Supplementary Note: Residue changes in a 69-residue minibinder against a Cro/CI family transcriptional regulator

The target was a Cro/CI family transcriptional regulator from the Pseudomonas syringae group, and the sequence used may be one domain of it. Both the structures and the outcomes below were computed by a structure prediction model; none has been tested at the bench.

Target sequence: MQNFGERLIEERRKSALSQSEFAAMGGVRANAQANYEMGKRKPKLDYLAAIAKGGVDVLYVVTGQHVPVSSTGLNVREVEVIQDFRKLNDGDQRAVERISSSLPKHGPVPTRPALSNHVSENSSLI

Starting binder sequence: SEEEKESVMFEAIEQMIERALEQAEGNEEERARVERKLQAMIDYFEENDDEDDDEDAEEFIKFLKALLA

The starting binder was modelled as three helices lying against a largely nonpolar surface of the target. From the loop before helix 1, Phe10 covered the target's Leu45. Helix 1 placed Ala12, Ile13, Met16 and Ile17 against a stretch from Leu48 to Leu59. Helix 2 contributed Met41, Tyr44 and Phe45, which met Leu45, Leu48, Leu59 and Val62, while Lys37 reached Thr63 and Gln65. At the edge, binder Glu47 and Asp52 formed salt bridges with target Lys42 and Lys44. Helix 3 added Phe60, also against Leu45. Mutations were then tried in sequence, each on the best design so far, called the parent.

Trial 1 tested Glu18→Arg in helix 1, where the glutamate had no steady contact with the target. Computed for Glu18→Arg: essentially unaltered binding, so the parent was kept. The arginine found no steady partner either, and a reversed charge that meets nothing would be expected to matter little.

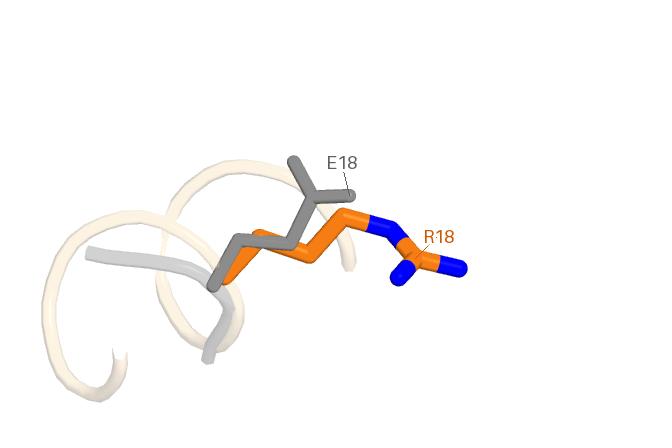
Close-up of Glu18→Arg, with the old side chain in gray and the new one in orange; no target residue, which would be blue, is close enough to be drawn. Here and below, any dashes link polar atoms that lie close in one sampled model; the text follows the consensus of the predictions, so the two can differ.

Trial 2 tested Lys37→Ala in helix 2. The lysine lay against the target's Thr63 and Gln65 and hydrogen-bonded to the backbone of Gln65. Applied to this binder, the mutation was predicted to be beneficial for binding, and it became part of the parent. Ala37 kept only Thr63, but binder Ala20 now met Val67 and Asn48 hydrogen-bonded to the backbone of Pro43. The small side chain may have allowed a closer fit that repaid the lost bond.

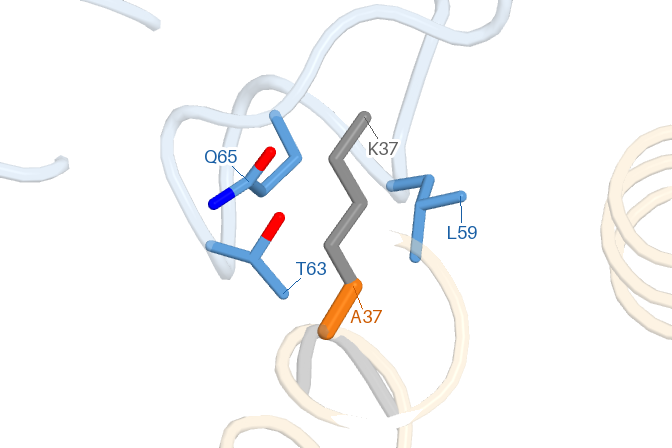
Close-up of Lys37→Ala, with the target's Leu59, Thr63 and Gln65.

Trial 3 tested Tyr44→Glu, in the middle of the helix 2 contact. The tyrosine packed against the target's Lys42, Pro43, Leu48 and Val62 and hydrogen-bonded to the backbone of Pro43. In this model, the mutation appeared to leave the binder far worse at binding the target, and it was dropped. The binder no longer had a reliable placement, so no new contacts can be read. A charged side chain without an aromatic ring is probably a poor substitute beside Leu48 and Val62.

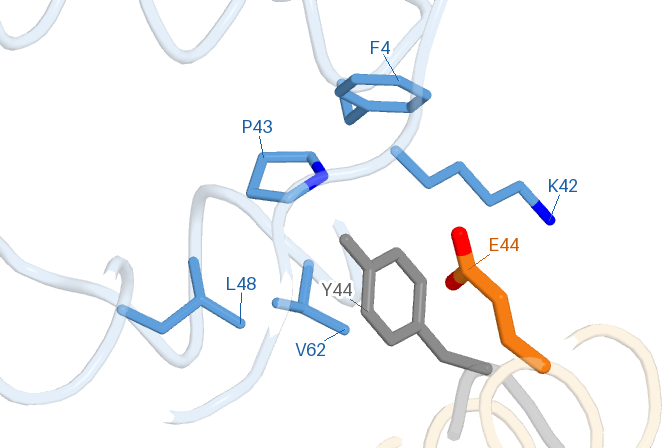
Close-up of Tyr44→Glu, with the target's Phe4, Lys42, Pro43, Leu48 and Val62.

Trial 4 tested Glu30→Gln, near the start of helix 2, where the glutamate only grazed the target's Pro68. Carrying Glu30→Gln, the binder was predicted to form an interaction that about matched the parent's, and the parent stood. Gln30 rested more fully on Pro68, and binder Val34 reached Val67. These small gains at the rim did not register in the prediction.

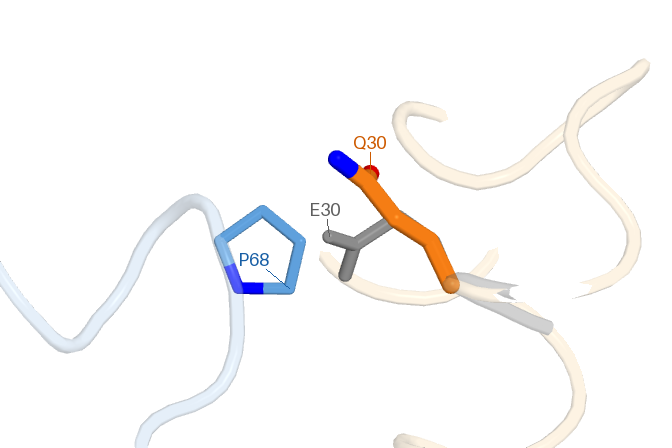
Close-up of Glu30→Gln, with the target's Pro68.

Trial 5 combined Ala12→Pro, in the first turn of helix 1, with Ala69→Gln at the chain's end. Ala12 packed on the target's Ala52 and Lys53; Ala69 had no steady contact. Computed for the pair: binding much as before, and neither mutation was carried forward. Pro12 kept both of Ala12's contacts and Gln69 found none, though Asn48 lost its hydrogen bond to Pro43. The largely preserved contacts fit the small effect.

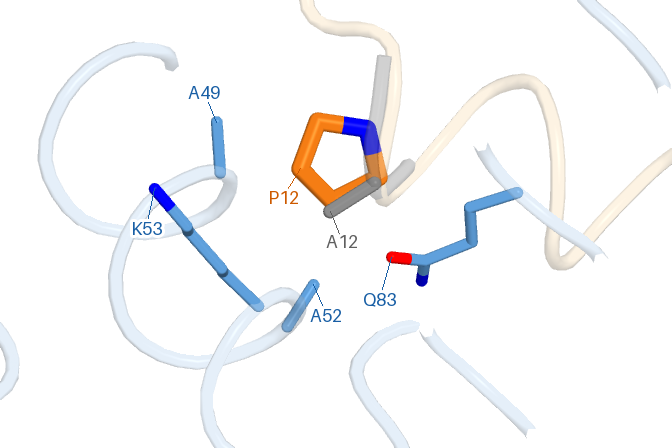
Close-up of Ala12→Pro, with the target's Ala49, Ala52, Lys53 and Gln83.

Trial 6 combined Tyr44→Asn with Phe60→His in helix 3. Tyr44 held the contacts described in trial 3, and Phe60 packed on the target's Leu45. Applied to this binder, the pair was predicted to be severely detrimental to binding, and the parent was retained. Again no dependable pose emerged. Both changes replaced a large aromatic side chain with a smaller, more polar one, which probably suits this nonpolar surface less well, but the trial cannot divide the loss between them.

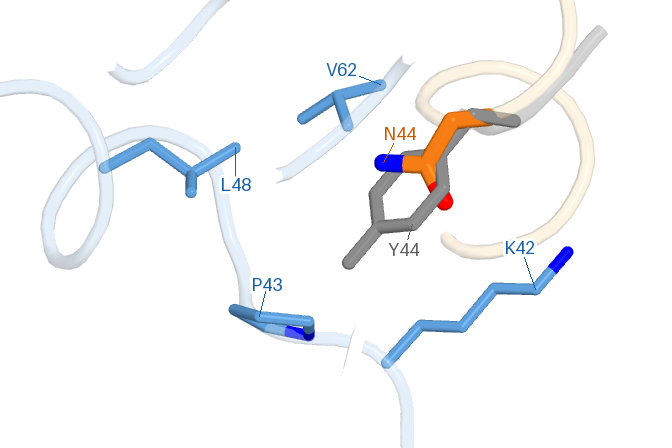
Close-up of Tyr44→Asn, with the target's Lys42, Pro43, Leu48 and Val62.

Trial 7 returned to position 30 with Glu30→Lys; the parent's glutamate still made only marginal contact with the target's Pro68. In this model, the mutation appeared to leave the binder no better or worse at binding the target, and it was not adopted. Lys30 touched Pro68 just as lightly. Since proline carries no charge, reversing the charge beside it would be expected to change little.

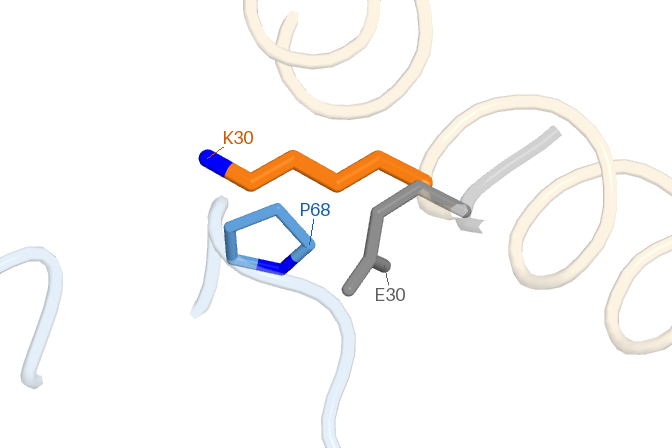
Close-up of Glu30→Lys, with the target's Pro68.

Trial 8 tested Gln23→Lys, late in helix 1, where the glutamine packed on the target's Val69. Carrying Gln23→Lys, the binder was predicted to hold the target about as strongly as the parent did, and the parent was unchanged. Lys23 brushed Pro68, Val69 and Gly73 without settling on any, and Ala20 lost its contact with Val67. One loose rim contact seems to have replaced another.

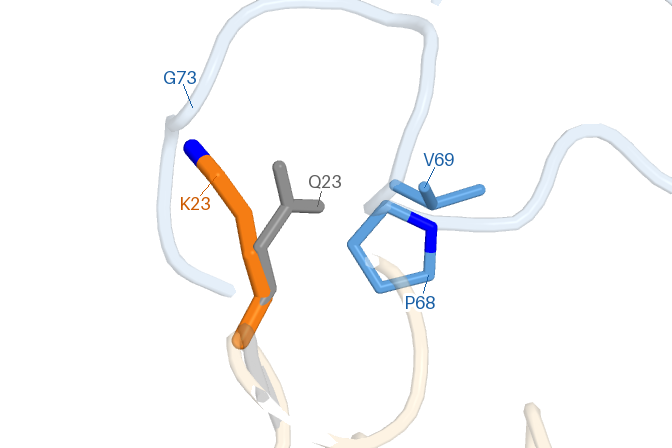
Close-up of Gln23→Lys, with the target's Pro68, Val69 and Gly73.

Trial 9 tested Glu14→Ala in helix 1, at a position with no steady contact with the target. Computed for Glu14→Ala: tighter binding, and the mutation joined the parent. Ala14 touched nothing on the target, but binder Met9 now packed on Leu45 and Ala49. The benefit may therefore be indirect, and the contacts do not show how the mutation produced it.

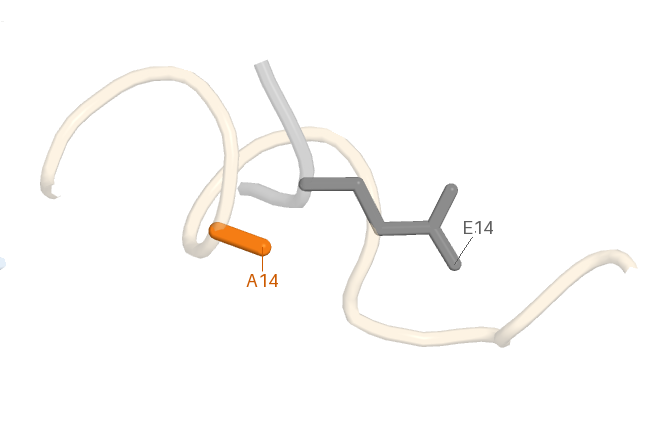
Close-up of Glu14→Ala; no target residue is close enough to be drawn.

Trial 10 tested Ile13→Trp in helix 1. The isoleucine packed on the target's Leu48, Ala49, Ala52 and Val58. Applied to this binder, the mutation was predicted to be strongly detrimental to binding, and Ile13 was kept. The model gave no trustworthy placement. Tryptophan is nonpolar but much larger than isoleucine, and was probably too bulky for this site.

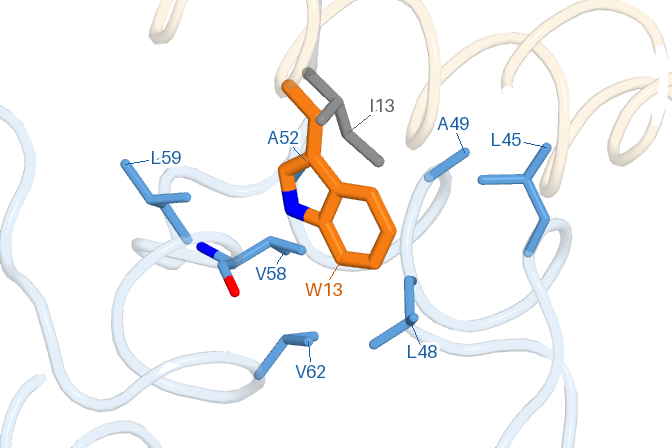
Close-up of Ile13→Trp, with the target's Leu45, Leu48, Ala49, Ala52, Val58, Leu59 and Val62.

Trial 11 combined Glu47→Lys in helix 2 with Ala57→Leu in helix 3. Glu47 formed a salt bridge with the target's Lys42, while Ala57 lay at the margin of Leu45. In this model, the pair appeared to leave the binder worse at binding the target, and it was set aside. Leu57 did pack on Leu45, and Val34 gained Pro68, but Lys47 had no steady contact and Asp52 lost its salt bridge with Lys44. Placing a lysine near Lys42 probably cost more than the leucine gained, though the two were not separated.

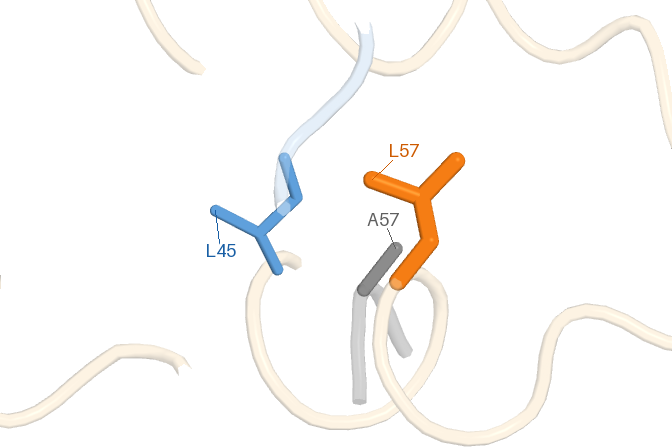
Close-up of Ala57→Leu, with the target's Leu45.

Trial 12 combined Glu18→Arg, seen in trial 1, with Ala40→Arg in helix 2. Glu18 still had no steady contact, and Ala40 packed on the target's Thr63. Carrying both, the binder was predicted to form a stronger interaction than the parent's, and both mutations were kept. Arg40 stayed against Thr63 and added a hydrogen bond to its backbone, whereas Arg18 again met nothing and the Asp52 salt bridge with Lys44 disappeared. The new bond is a plausible source of the gain, but Ala40→Arg was not tried alone.

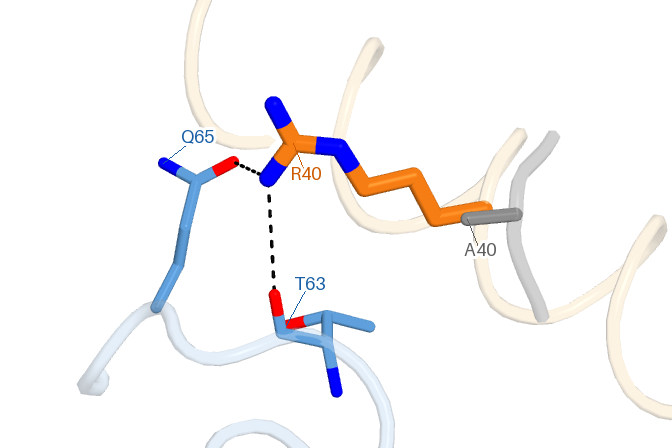
Close-up of Ala40→Arg, with the target's Thr63 and Gln65.

Trial 13 combined Ala12→Pro, seen in trial 5, with Asp52→Glu in the loop after helix 2. Ala12 packed on the target's Ala52 and Lys53; Asp52 no longer had a steady contact. Computed for the pair: tighter binding, and both entered the parent. Pro12 kept the same two neighbors, Glu52 found none, and Met9 lost Ala49. The contacts do not explain the improvement, nor show which mutation brought it.

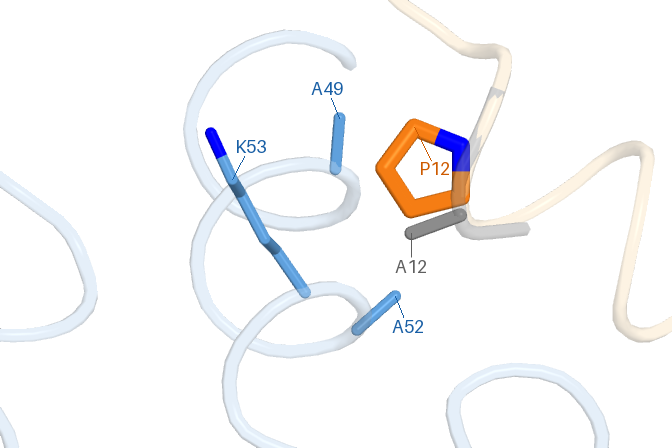
Close-up of Ala12→Pro, with the target's Ala49, Ala52 and Lys53.

Trial 14 tested Met9→Arg in the loop before helix 1, where the methionine packed on the target's Leu45 and Asp46. Applied to this binder, the mutation was predicted to be detrimental to binding, and Met9 remained. Arg9 formed no salt bridge with Asp46 and made only glancing contact with Ala49, while binder Asp56 came close to Asp46, a like charge. Losing nonpolar cover over Leu45 is a likely reason.

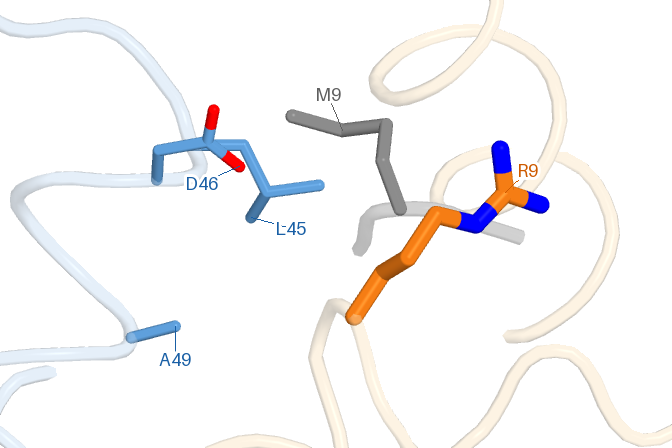
Close-up of Met9→Arg, with the target's Leu45, Asp46 and Ala49.

Trial 15 tested Met16→Gln in helix 1. The methionine packed on the target's Ala52, Asp57, Val58 and Val67. In this model, the mutation appeared to leave the binder about as good at binding the target as before, and the parent was kept. Gln16 hydrogen-bonded to the backbones of Val56 and Val58 but packed only on Asp57; Asn48 also regained its bond to the backbone of Pro43. Polar gains may have offset lost nonpolar packing.

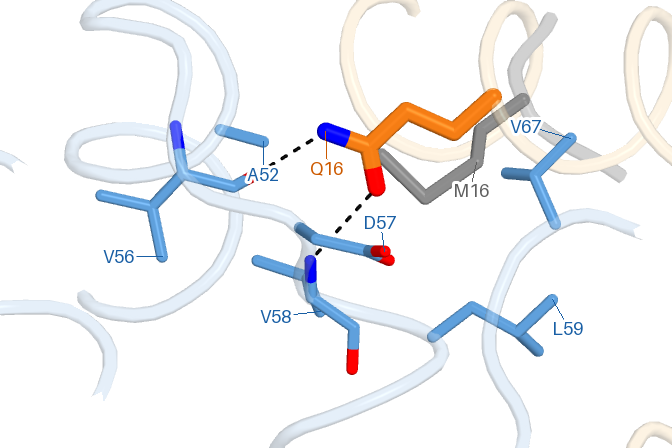
Close-up of Met16→Gln, with the target's Ala52, Val56, Asp57, Val58, Leu59 and Val67.

Trial 16 tested Ile13→Val in helix 1, where the isoleucine packed on the target's Leu48, Ala49 and Val58. Carrying Ile13→Val, the binder was predicted to form a stronger interaction than the parent's, and the valine was adopted. Val13 kept Ala49 and Val58 but not Leu48. A slightly smaller nonpolar side chain may simply fit better here, in keeping with the poor result for tryptophan.

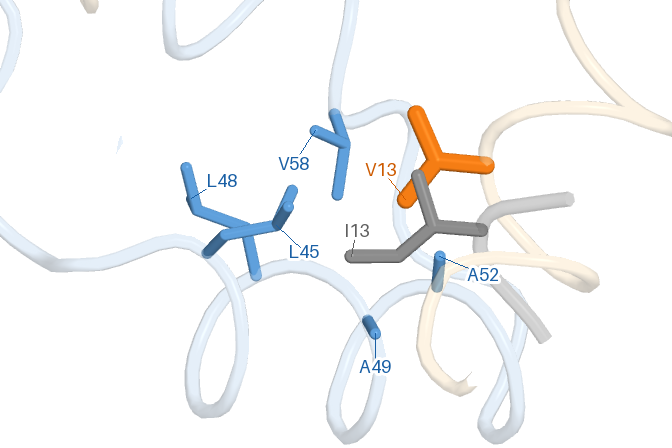
Close-up of Ile13→Val, with the target's Leu45, Leu48, Ala49, Ala52 and Val58.

Trial 17 tested Ala57→Thr in helix 3, where the alanine sat at the edge of the target's Leu45. Computed for Ala57→Thr: no real change in binding, and the alanine stayed. Thr57 touched Leu45 just as faintly, so a small side chain had replaced another with little altered at the interface.

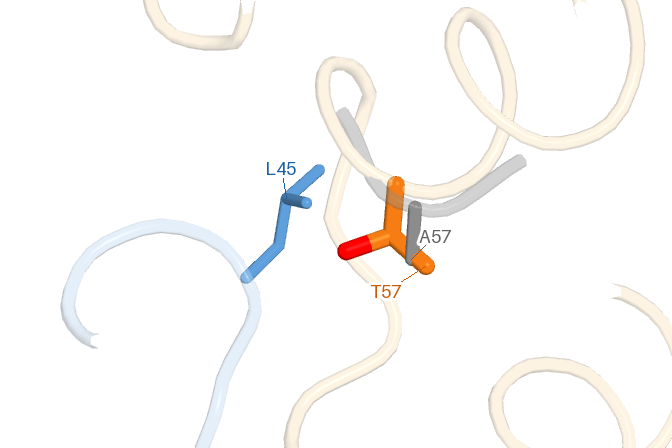
Close-up of Ala57→Thr, with the target's Leu45.

Trial 18 combined Phe10→Tyr with Asn48→Leu in helix 2. Phe10 packed on the target's Leu45, and Asn48 lightly touched Lys42 and Lys44. Applied to this binder, the pair was predicted to be roughly neutral for binding, and neither mutation was adopted. Tyr10 still covered Leu45 and Leu48 packed on the target's Lys44, but the hydrogen bond from Tyr44's backbone to Lys42 was lost. The aromatic ring at position 10 was retained, which fits the small effect.

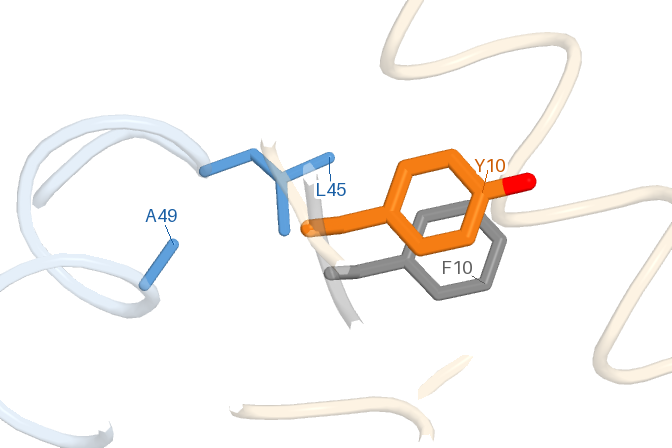
Close-up of Phe10→Tyr, with the target's Leu45 and Ala49.

The best design overall was the parent set in trial 16, predicted to bind far better than the starting binder. It carried Ala12→Pro, Ile13→Val, Glu14→Ala, Glu18→Arg, Lys37→Ala, Ala40→Arg and Asp52→Glu. In its confident modelled pose, Glu30 also formed a salt bridge with the target's Arg86.

Final binder sequence: SEEEKESVMFEPVAQMIRRALEQAEGNEEERARVERALQRMIDYFEENDDEEDDEDAEEFIKFLKALLA

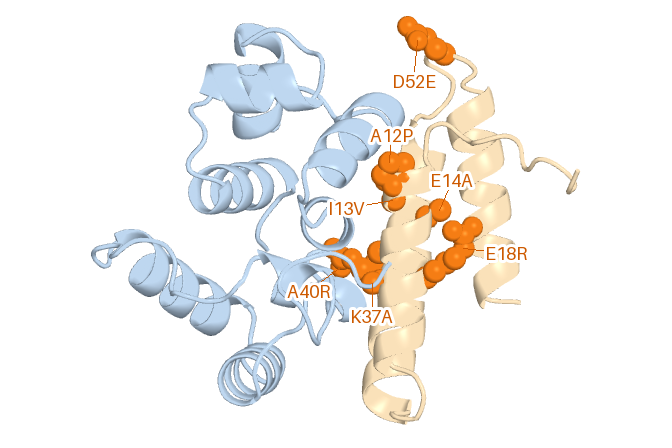
The whole final complex, with the target in pale blue, the binder in pale orange and the side chains that differ from the start as orange spheres.

Taken together, the predictions favor a binder that covers the target's nonpolar patch, from Leu45 and Leu48 through Val58, Leu59 and Val62, with well-sized nonpolar and aromatic side chains. Tyr44 is central: glutamate there was far worse, as was asparagine when paired with Phe60→His. Position 13 favors a compact aliphatic side chain, with valine ahead of isoleucine and tryptophan to be avoided. Position 9 favors methionine over arginine, and position 10 an aromatic ring, since phenylalanine and tyrosine both covered Leu45. Met41 and Phe45 pack on the same patch but were never varied.

Near Thr63, alanine was favored over lysine at position 37, and arginine at position 40 looks useful, though it was tested only alongside Glu18→Arg. Position 16 accepted either methionine or glutamine. Proline at position 12 is compatible with good predicted binding, but its own contribution is unresolved. Lysine at position 47, facing the target's Lys42, is best avoided, with the caution that it was tested only with Ala57→Leu. At the rim, positions 23 and 30 tolerated changes of charge with little predicted effect. Position 14 is a reminder that a residue without target contacts can still matter.